# Interface variants of a nanobody against HypA

The starting design was a nanobody (VHH) modelled against the hydrogenase maturation factor HypA from the Bacteroidota/Chlorobiota group. Its CDR2 lay across a target helix, while its CDR3 ran along the edge of a neighbouring strand.

Target sequence: MHELSIAEQILDIANEYSERENVKAVQEIELEIGSLSGIEVDALTFALDVVTKNTVLHNAKVTIIDVPARARCESCSHEFLLEDFFSPCPECGAFQTETIQGQELRVKSLIVNDG

Starting nanobody: QVQLVESGGGVVQPGRSLRLSCAASGFTSSIEAMGWYRQAPGKQRELVARILTRFGSTNYADSVKGRFTISRDNSKNTMYLQMNSLKPEDTAVYYCAAGESAFSIYPYDYWGQGTQVTVSS

The predicted pose of the binder on its target:
């Protein structure tokens, strides 16, 4: 994924929310980012610094929440943590597993002072 | 249940245009974001264009800015991608996607089956 485009999407979300709710400035934004999302957090943080100048997110605190990857084994239904996409089930050794979380990219919350 | 059906893909020469359509059916009330993604062979799926449904805010990948335009016809629950000045690097399967929360950029809740776009001389 391209982190600048992601930062622009985050700004679009904040702008649309702010217009809808008549918010002039956002104090804090919480982002949930999956450990297997392919997003480089340092690059995203830099891109956010660039794109948020003179916007509703200007001076907003940015909090990044890691969402650890989890899979479910299709053979034995065991759920386990993943470090990468190619991990067999630690319980039964099967390779047929479904990633059930860890690829997320979403805004968890926007904290504002003009409710 | 929500279904997304893409159309308008094809084979075209460089510099030509295509218009992709995405018809949404089975909608219940809560689609807040729609978008086009593409995947070339051996590459990860990438955002092409996204539209937020309430105010119509749009976002584009840098590689397509100025050439592609996303739009939506609310009366028909149809999203379009106008693709002008097509290049060989635009060759990919294009997917329509829809989400029930504008706050979730990925994954989207609903995906179409994809339509092939091939740009070759």

Every structure and binding outcome described here was predicted by computation, and none was measured. Residues are numbered sequentially along each chain, without an antibody numbering scheme.

In CDR2, Leu52 and Phe55 rested on target Glu16, Arg54 lay near target Arg20, and Asn59 hydrogen-bonded to target Asp12. In CDR3, Phe103, Ile105 and Tyr106 formed backbone hydrogen bonds with the target strand at Leu105 and Val107. Each step was made from, and compared with, the best design up to that point, called the reference.

## Step 1: R54A

With R54A, the nanobody was predicted to bind far better, and this variant became the reference. Arg54 had placed a positive charge beside target Arg20, whereas alanine only grazed target Glu16. Relief of that repulsion probably let CDR2 settle: binder Leu52 reached target Ile13, Ser57 met target Asp12, and the Gly56 backbone hydrogen-bonded to target Glu16.

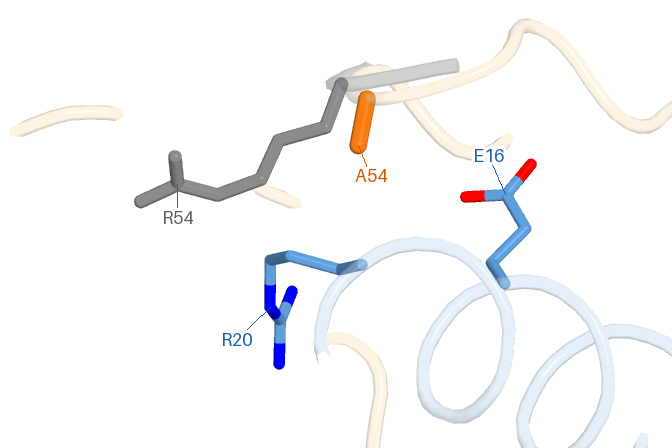
R54A beside target Glu16 and Arg20, with the old side chain in gray, the new one in orange and target residues in blue. In every panel, a dashed line is a polar contact in that particular model; only those that persist from model to model count as bonds in the text.

## Step 2: R50N/I105W/P107Y

The R50N/I105W/P107Y variant was predicted to bind far worse and was dropped. In the reference, Arg50 formed a salt bridge with target Asp12, Ile105 sat among target Gln9, Ile13 and Leu105, and Pro107 lay on target Glu104. The variant could not be placed reliably, leaving both lost charge and added bulk as possible causes.

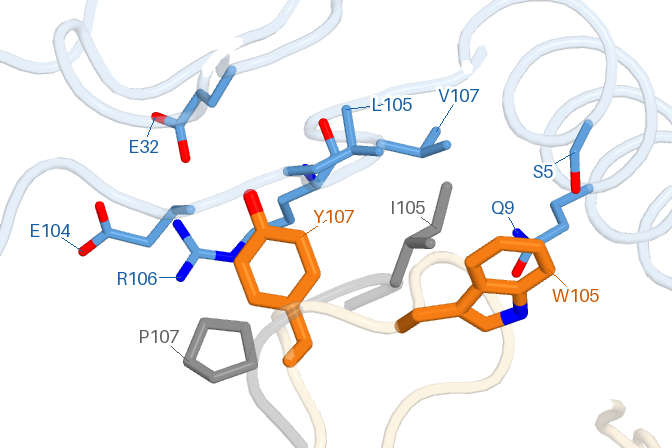
I105W and P107Y overlaid on the reference pose, near target Gln9, Glu104 and Leu105.

## Step 3: N59H/F103I

N59H/F103I made predicted binding far worse, and neither swap was kept. Binder Asn59 had hydrogen-bonded to target Ser5 and Glu8, while Phe103 had occupied a hydrophobic patch formed by target Ile13, Tyr17, Val107 and Leu110. No dependable model of the complex emerged, and the two effects could not be separated.

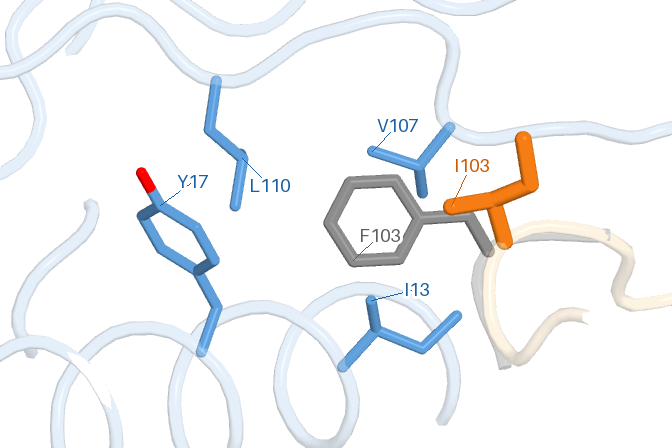
F103I among target Ile13, Tyr17, Val107 and Leu110.

## Step 4: F103W

The single swap F103W was predicted to bind far worse and was discarded. Tryptophan preserved the aromatic character, yet the nanobody's position became uncertain. The space between target helix and strand may accommodate a phenyl ring but not the larger indole.

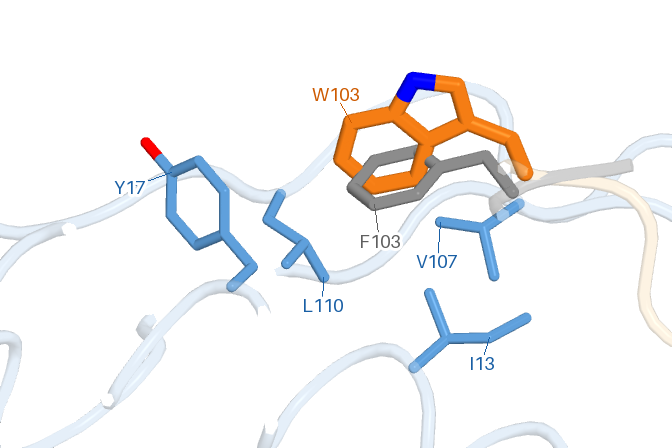
F103W with target Ile13, Tyr17, Val107 and Leu110.

## Step 5: R50M

Carrying R50M, the nanobody was predicted to bind far worse, so Arg50 stayed. Methionine is long and flexible but uncharged, and cannot form a salt bridge with target Asp12. Although the variant had no trustworthy placement, this isolated swap suggested that the charge pair mattered.

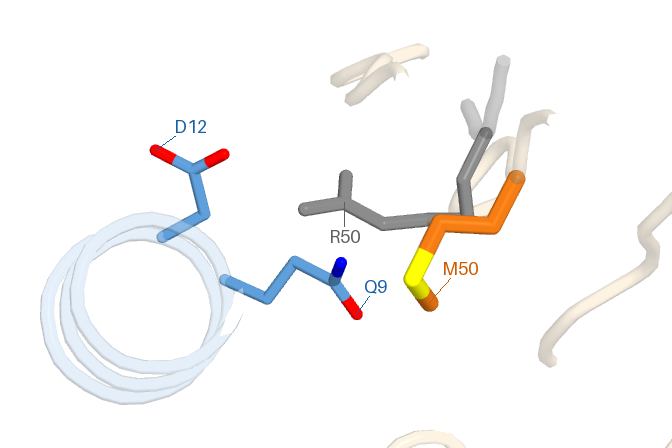
R50M next to target Gln9 and Asp12.

## Step 6: Y106H

Predicted binding was far worse after Y106H, and the reference stood. Binder Tyr106 had leaned on target Gln103 and paired its backbone with target Leu105. Histidine could in principle keep that backbone bond, which pointed to a role for the tyrosine ring, but the variant's model was too uncertain to confirm it.

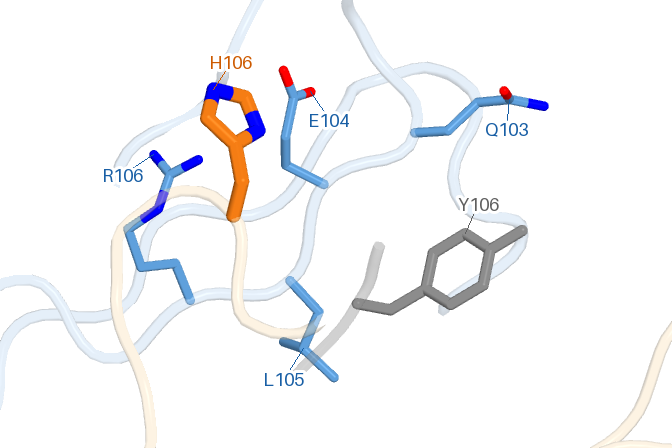
Y106H overlaid on the reference pose, alongside target Gln103, Glu104, Leu105 and Arg106.

## Step 7: R50Q/F55Y/P107K

The combination R50Q/F55Y/P107K was predicted to bind far worse and was set aside. It removed the charge facing target Asp12, added a hydroxyl to the ring covering target Glu16, Glu19 and Arg20, and replaced the proline on target Glu104. No clear binding mode remained. Given step 5, losing Arg50 may have been enough.

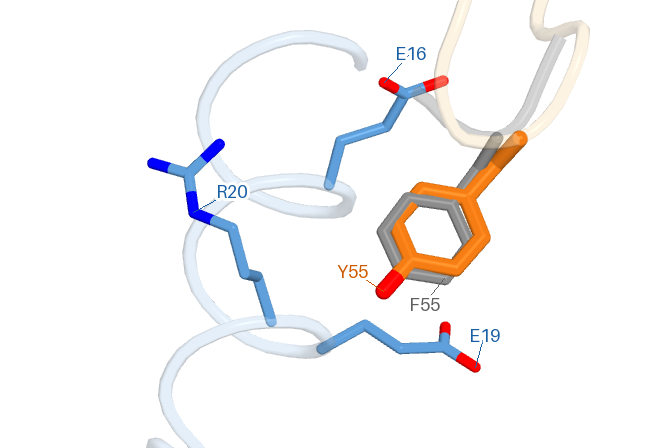
F55Y overlaid on the reference pose, with target Glu16, Glu19 and Arg20.

## Step 8: F55I

F55I gave a variant predicted to bind far worse, and it was not retained. Isoleucine still touched target Glu16 and Glu19, but lost the contact with Arg20 and the backbone hydrogen bond to Glu16. The contacts that binder Leu52, Gly56 and Ser57 had gained in step 1 also disappeared. A shorter, β-branched side chain may have unseated the loop.

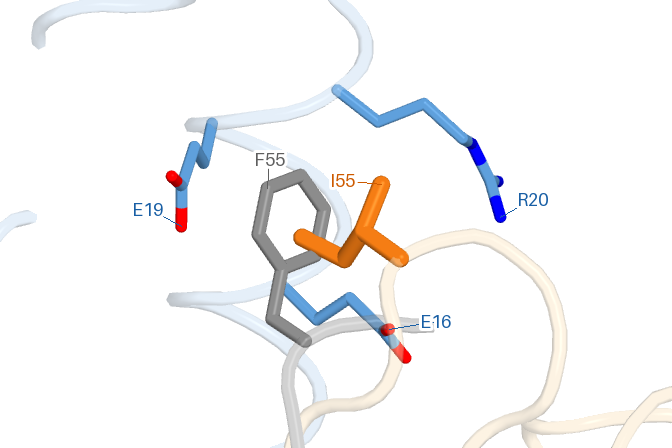
F55I against target Glu16, Glu19 and Arg20.

## Step 9: F103S/S104G/Y106T

With F103S/S104G/Y106T, predicted binding was far worse, and the swaps were abandoned. Both aromatic side chains along the target strand gave way to small polar ones, and glycine replaced a serine that had only brushed target Leu105 and Arg106. Lost packing and a more flexible CDR3 were plausible causes, though there was no reliable structure to inspect.

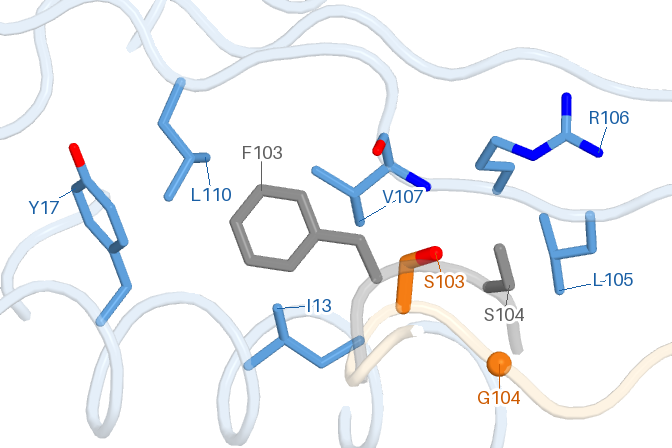
F103S and S104G overlaid on the reference pose, near target Ile13, Tyr17, Arg106 and Val107.

## Step 10: R50S/L52H/T58H

The R50S/L52H/T58H variant was predicted to bind far worse and went no further. All three original residues had bordered target Asp12: Arg50 through its salt bridge, Leu52 through packing and Thr58 only marginally. The variant's orientation was unresolved, and the loss of Arg50 obscured any effect of the histidines.

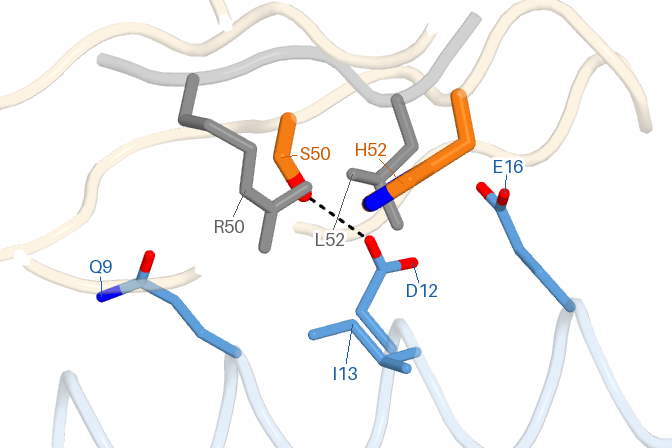
L52H and R50S facing target Gln9, Asp12, Ile13 and Glu16.

## Step 11: F55K/S104T

The F55K/S104T variant was predicted to bind better and became the reference. Binder Lys55 kept the packing and backbone hydrogen bond at target Glu16 and added a salt bridge with target Glu19. Thr104 rested against target Arg106, which serine had scarcely reached. Lysine's long chain and charged tip seemed suited to this acidic stretch of helix, but either swap could have supplied the gain.

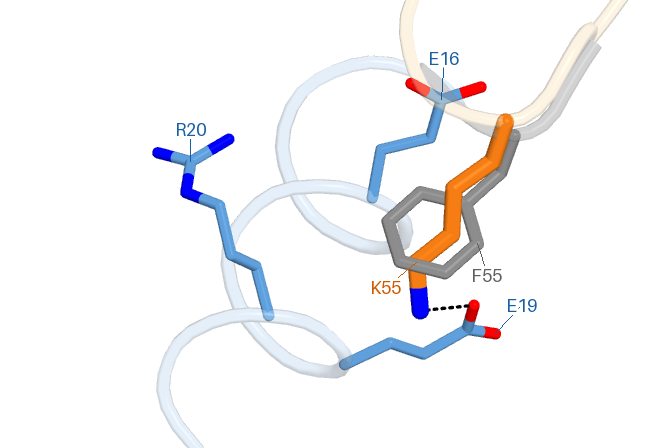
F55K beside target Glu16, Glu19 and Arg20.

## Step 12: K55H/N59L/I105Q

K55H/N59L/I105Q left predicted binding far worse, so the reference was unchanged. The swaps removed the lysine paired with target Glu19 and the amide bonded to target Ser5, and introduced a polar group where isoleucine had met target Ile13 and Leu105. Any of these could have contributed, and the complex could not be modelled with confidence.

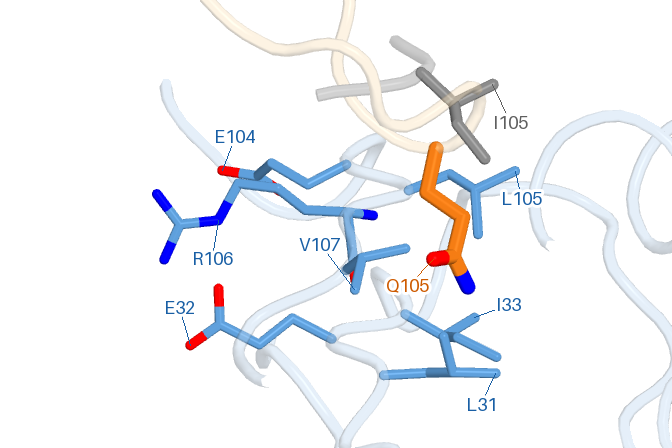
I105Q overlaid on the reference pose, near target Leu31, Ile33, Leu105 and Val107.

## Step 13: A54R/S101D

After A54R/S101D, the nanobody was predicted to bind worse, and the pair was not adopted. Arg54 again approached target Arg20, and binder Ser57 lost a backbone hydrogen bond to target Glu16. Asp101 made only glancing contact with target Arg106. Renewed repulsion was the likeliest explanation, consistent with step 1.

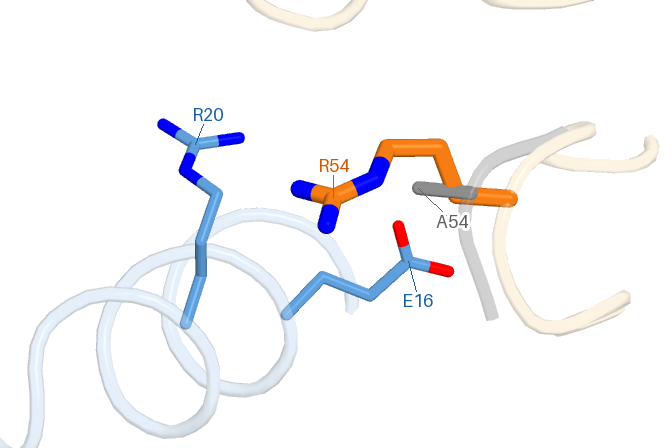
A54R near target Glu16 and Arg20.

## Step 14: G99S/S101D/A102L

The combination G99S/S101D/A102L was predicted to bind better and was carried forward as the reference. Asp101 now formed a salt bridge with target Arg106. Leu102 spread over target Ile13, Glu16 and Tyr17, where alanine had only grazed Ile13, while Ser99 made no lasting contact. Binder Glu32 also paired with target Arg20, although Leu52 and Lys55 gave up some contacts with the helix. Fuller hydrophobic packing and complementary charges probably outweighed those losses, but no swap was tested alone.

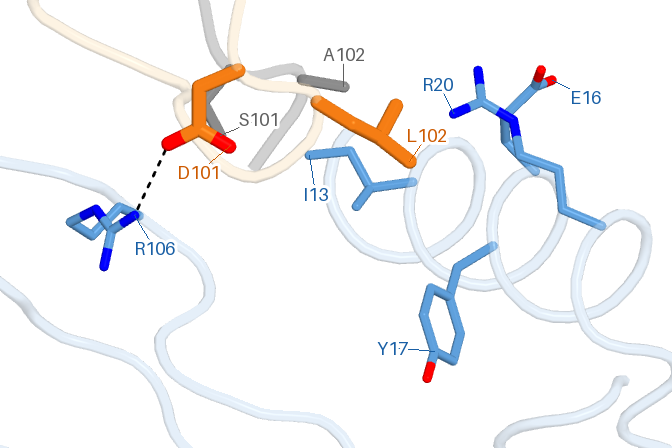
A102L and S101D with target Ile13, Glu16, Tyr17, Arg20 and Arg106.

## Step 15: S57A

S57A left predicted binding about the same and was not carried forward. Alanine sat against target Asp12 as serine had, suggesting that the hydroxyl contributed little. Binder Tyr106 lost its contact with target Gln103 at no evident cost.

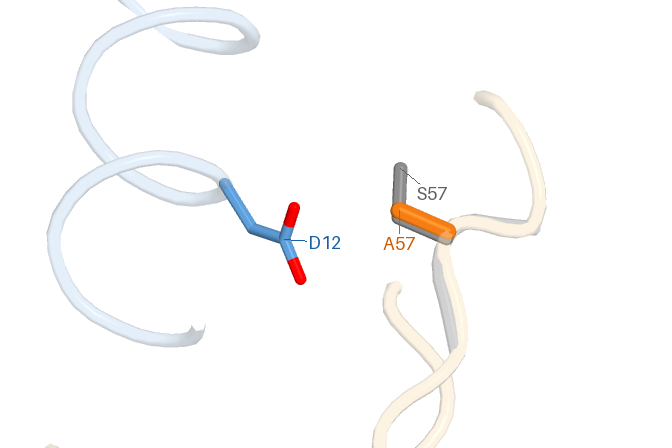
S57A next to target Asp12.

## Step 16: L52D/L102V

With L52D/L102V, the design was predicted to bind far worse, and both leucines were retained. Asp52 brought a negative charge close to target Glu16, and the shorter Val102 kept only a faint contact with target Ile13. Binder Glu32 also lost its salt bridge, and Asn59 its hydrogen bonds. Repulsion and reduced packing may both have disturbed the interface.

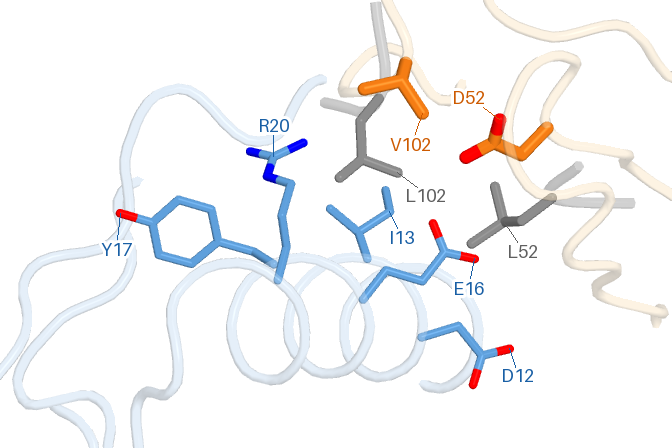
L102V and L52D along target Asp12, Ile13, Glu16, Tyr17 and Arg20.

## Step 17: E100D

The E100D variant was predicted to bind about as well as the reference, which stayed in place. Neither side chain made a persistent contact with the target, so a shorter residue of the same charge presumably altered little.

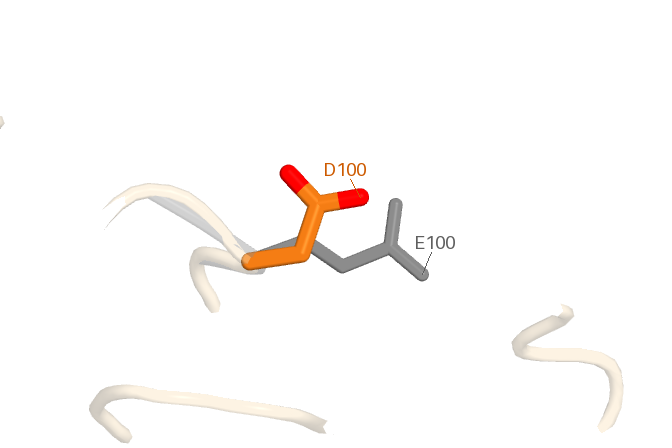
E100D, with no target residue close enough to be drawn.

## Step 18: E32T/R50T

Predicted binding was worse with E32T/R50T, and the variant was dropped. The salt bridges to target Arg20 and Asp12 both disappeared, and Thr50 merely skimmed target Gln9. The penalty was smaller than in earlier variants lacking Arg50, perhaps because the contacts CDR3 had since gained helped hold the nanobody in place.

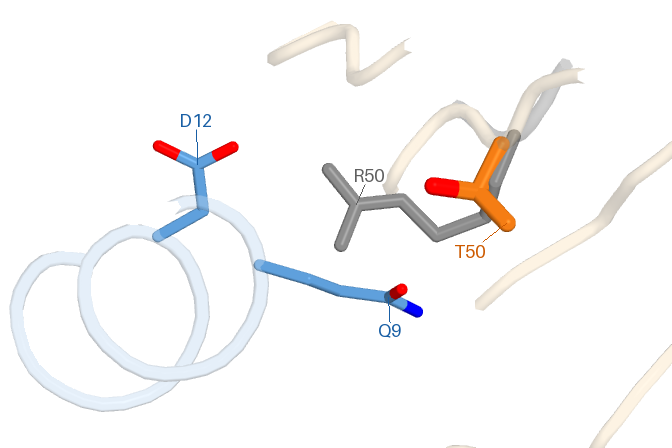
R50T beside target Gln9 and Asp12.

## Step 19: K55R/N59F

K55R/N59F made no appreciable difference to predicted binding, and the reference was kept. Arg55 formed its salt bridge with target Glu16 instead of Glu19, while touching both. Phe59 lay over target Ser5, Glu8 and Gln9 without asparagine's hydrogen bonds. Each exchange may have been roughly even, or their effects may have cancelled.

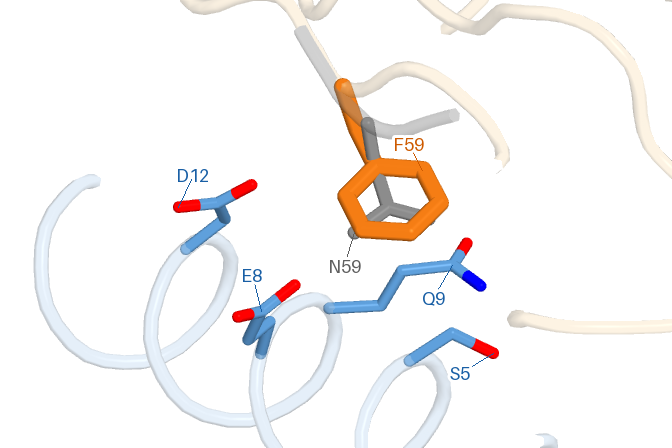
N59F with target Ser5, Glu8, Gln9 and Asp12.

## Final design: R54A/F55K/G99S/S101D/A102L/S104T

The best design was the step 14 variant, which combined the swaps of steps 1, 11 and 14. It was predicted to bind far better than the start, with a confidently modelled interface.

Final nanobody: QVQLVESGGGVVQPGRSLRLSCAASGFTSSIEAMGWYRQAPGKQRELVARILTAKGSTNYADSVKGRFTISRDNSKNTMYLQMNSLKPEDTAVYYCAASEDLFTIYPYDYWGQGTQVTVSS

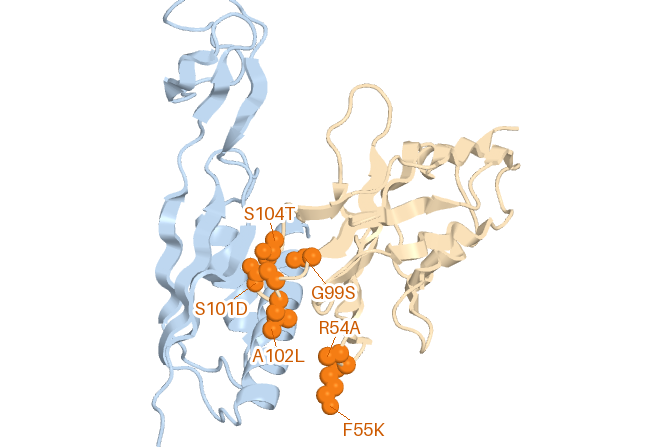
The final complex, with the target in pale blue, the binder in pale orange and side chains that differ from the start as orange spheres.

## What the predictions favored

The predictions favored a CDR3 that paired its backbone with the target strand and covered the hydrophobic surface around target Ile13 and Tyr17. Binder Phe103 and Tyr106 had the clearest support, since even aromatic replacements fared poorly. Aliphatic Leu102 and Ile105 completed the packing, though they were tested only in combinations.

Around this core, the preferred designs complemented the target's charges. Arg50 opposite target Asp12 was the best-supported pairing. A long basic residue at binder position 55 suited target Glu16 and Glu19, while acidic residues at binder positions 32 and 101 met target Arg20 and Arg106, respectively. Alanine was preferred to arginine at position 54, and positions 57 and 100 tolerated conservative swaps.

The predictions argued against a positive charge at binder position 54, a neutral residue at 50, isoleucine at 55, a larger ring at 103 and histidine at 106. Less directly, they disfavored an acid at position 52 beside the acidic helix and a shortened side chain at 102.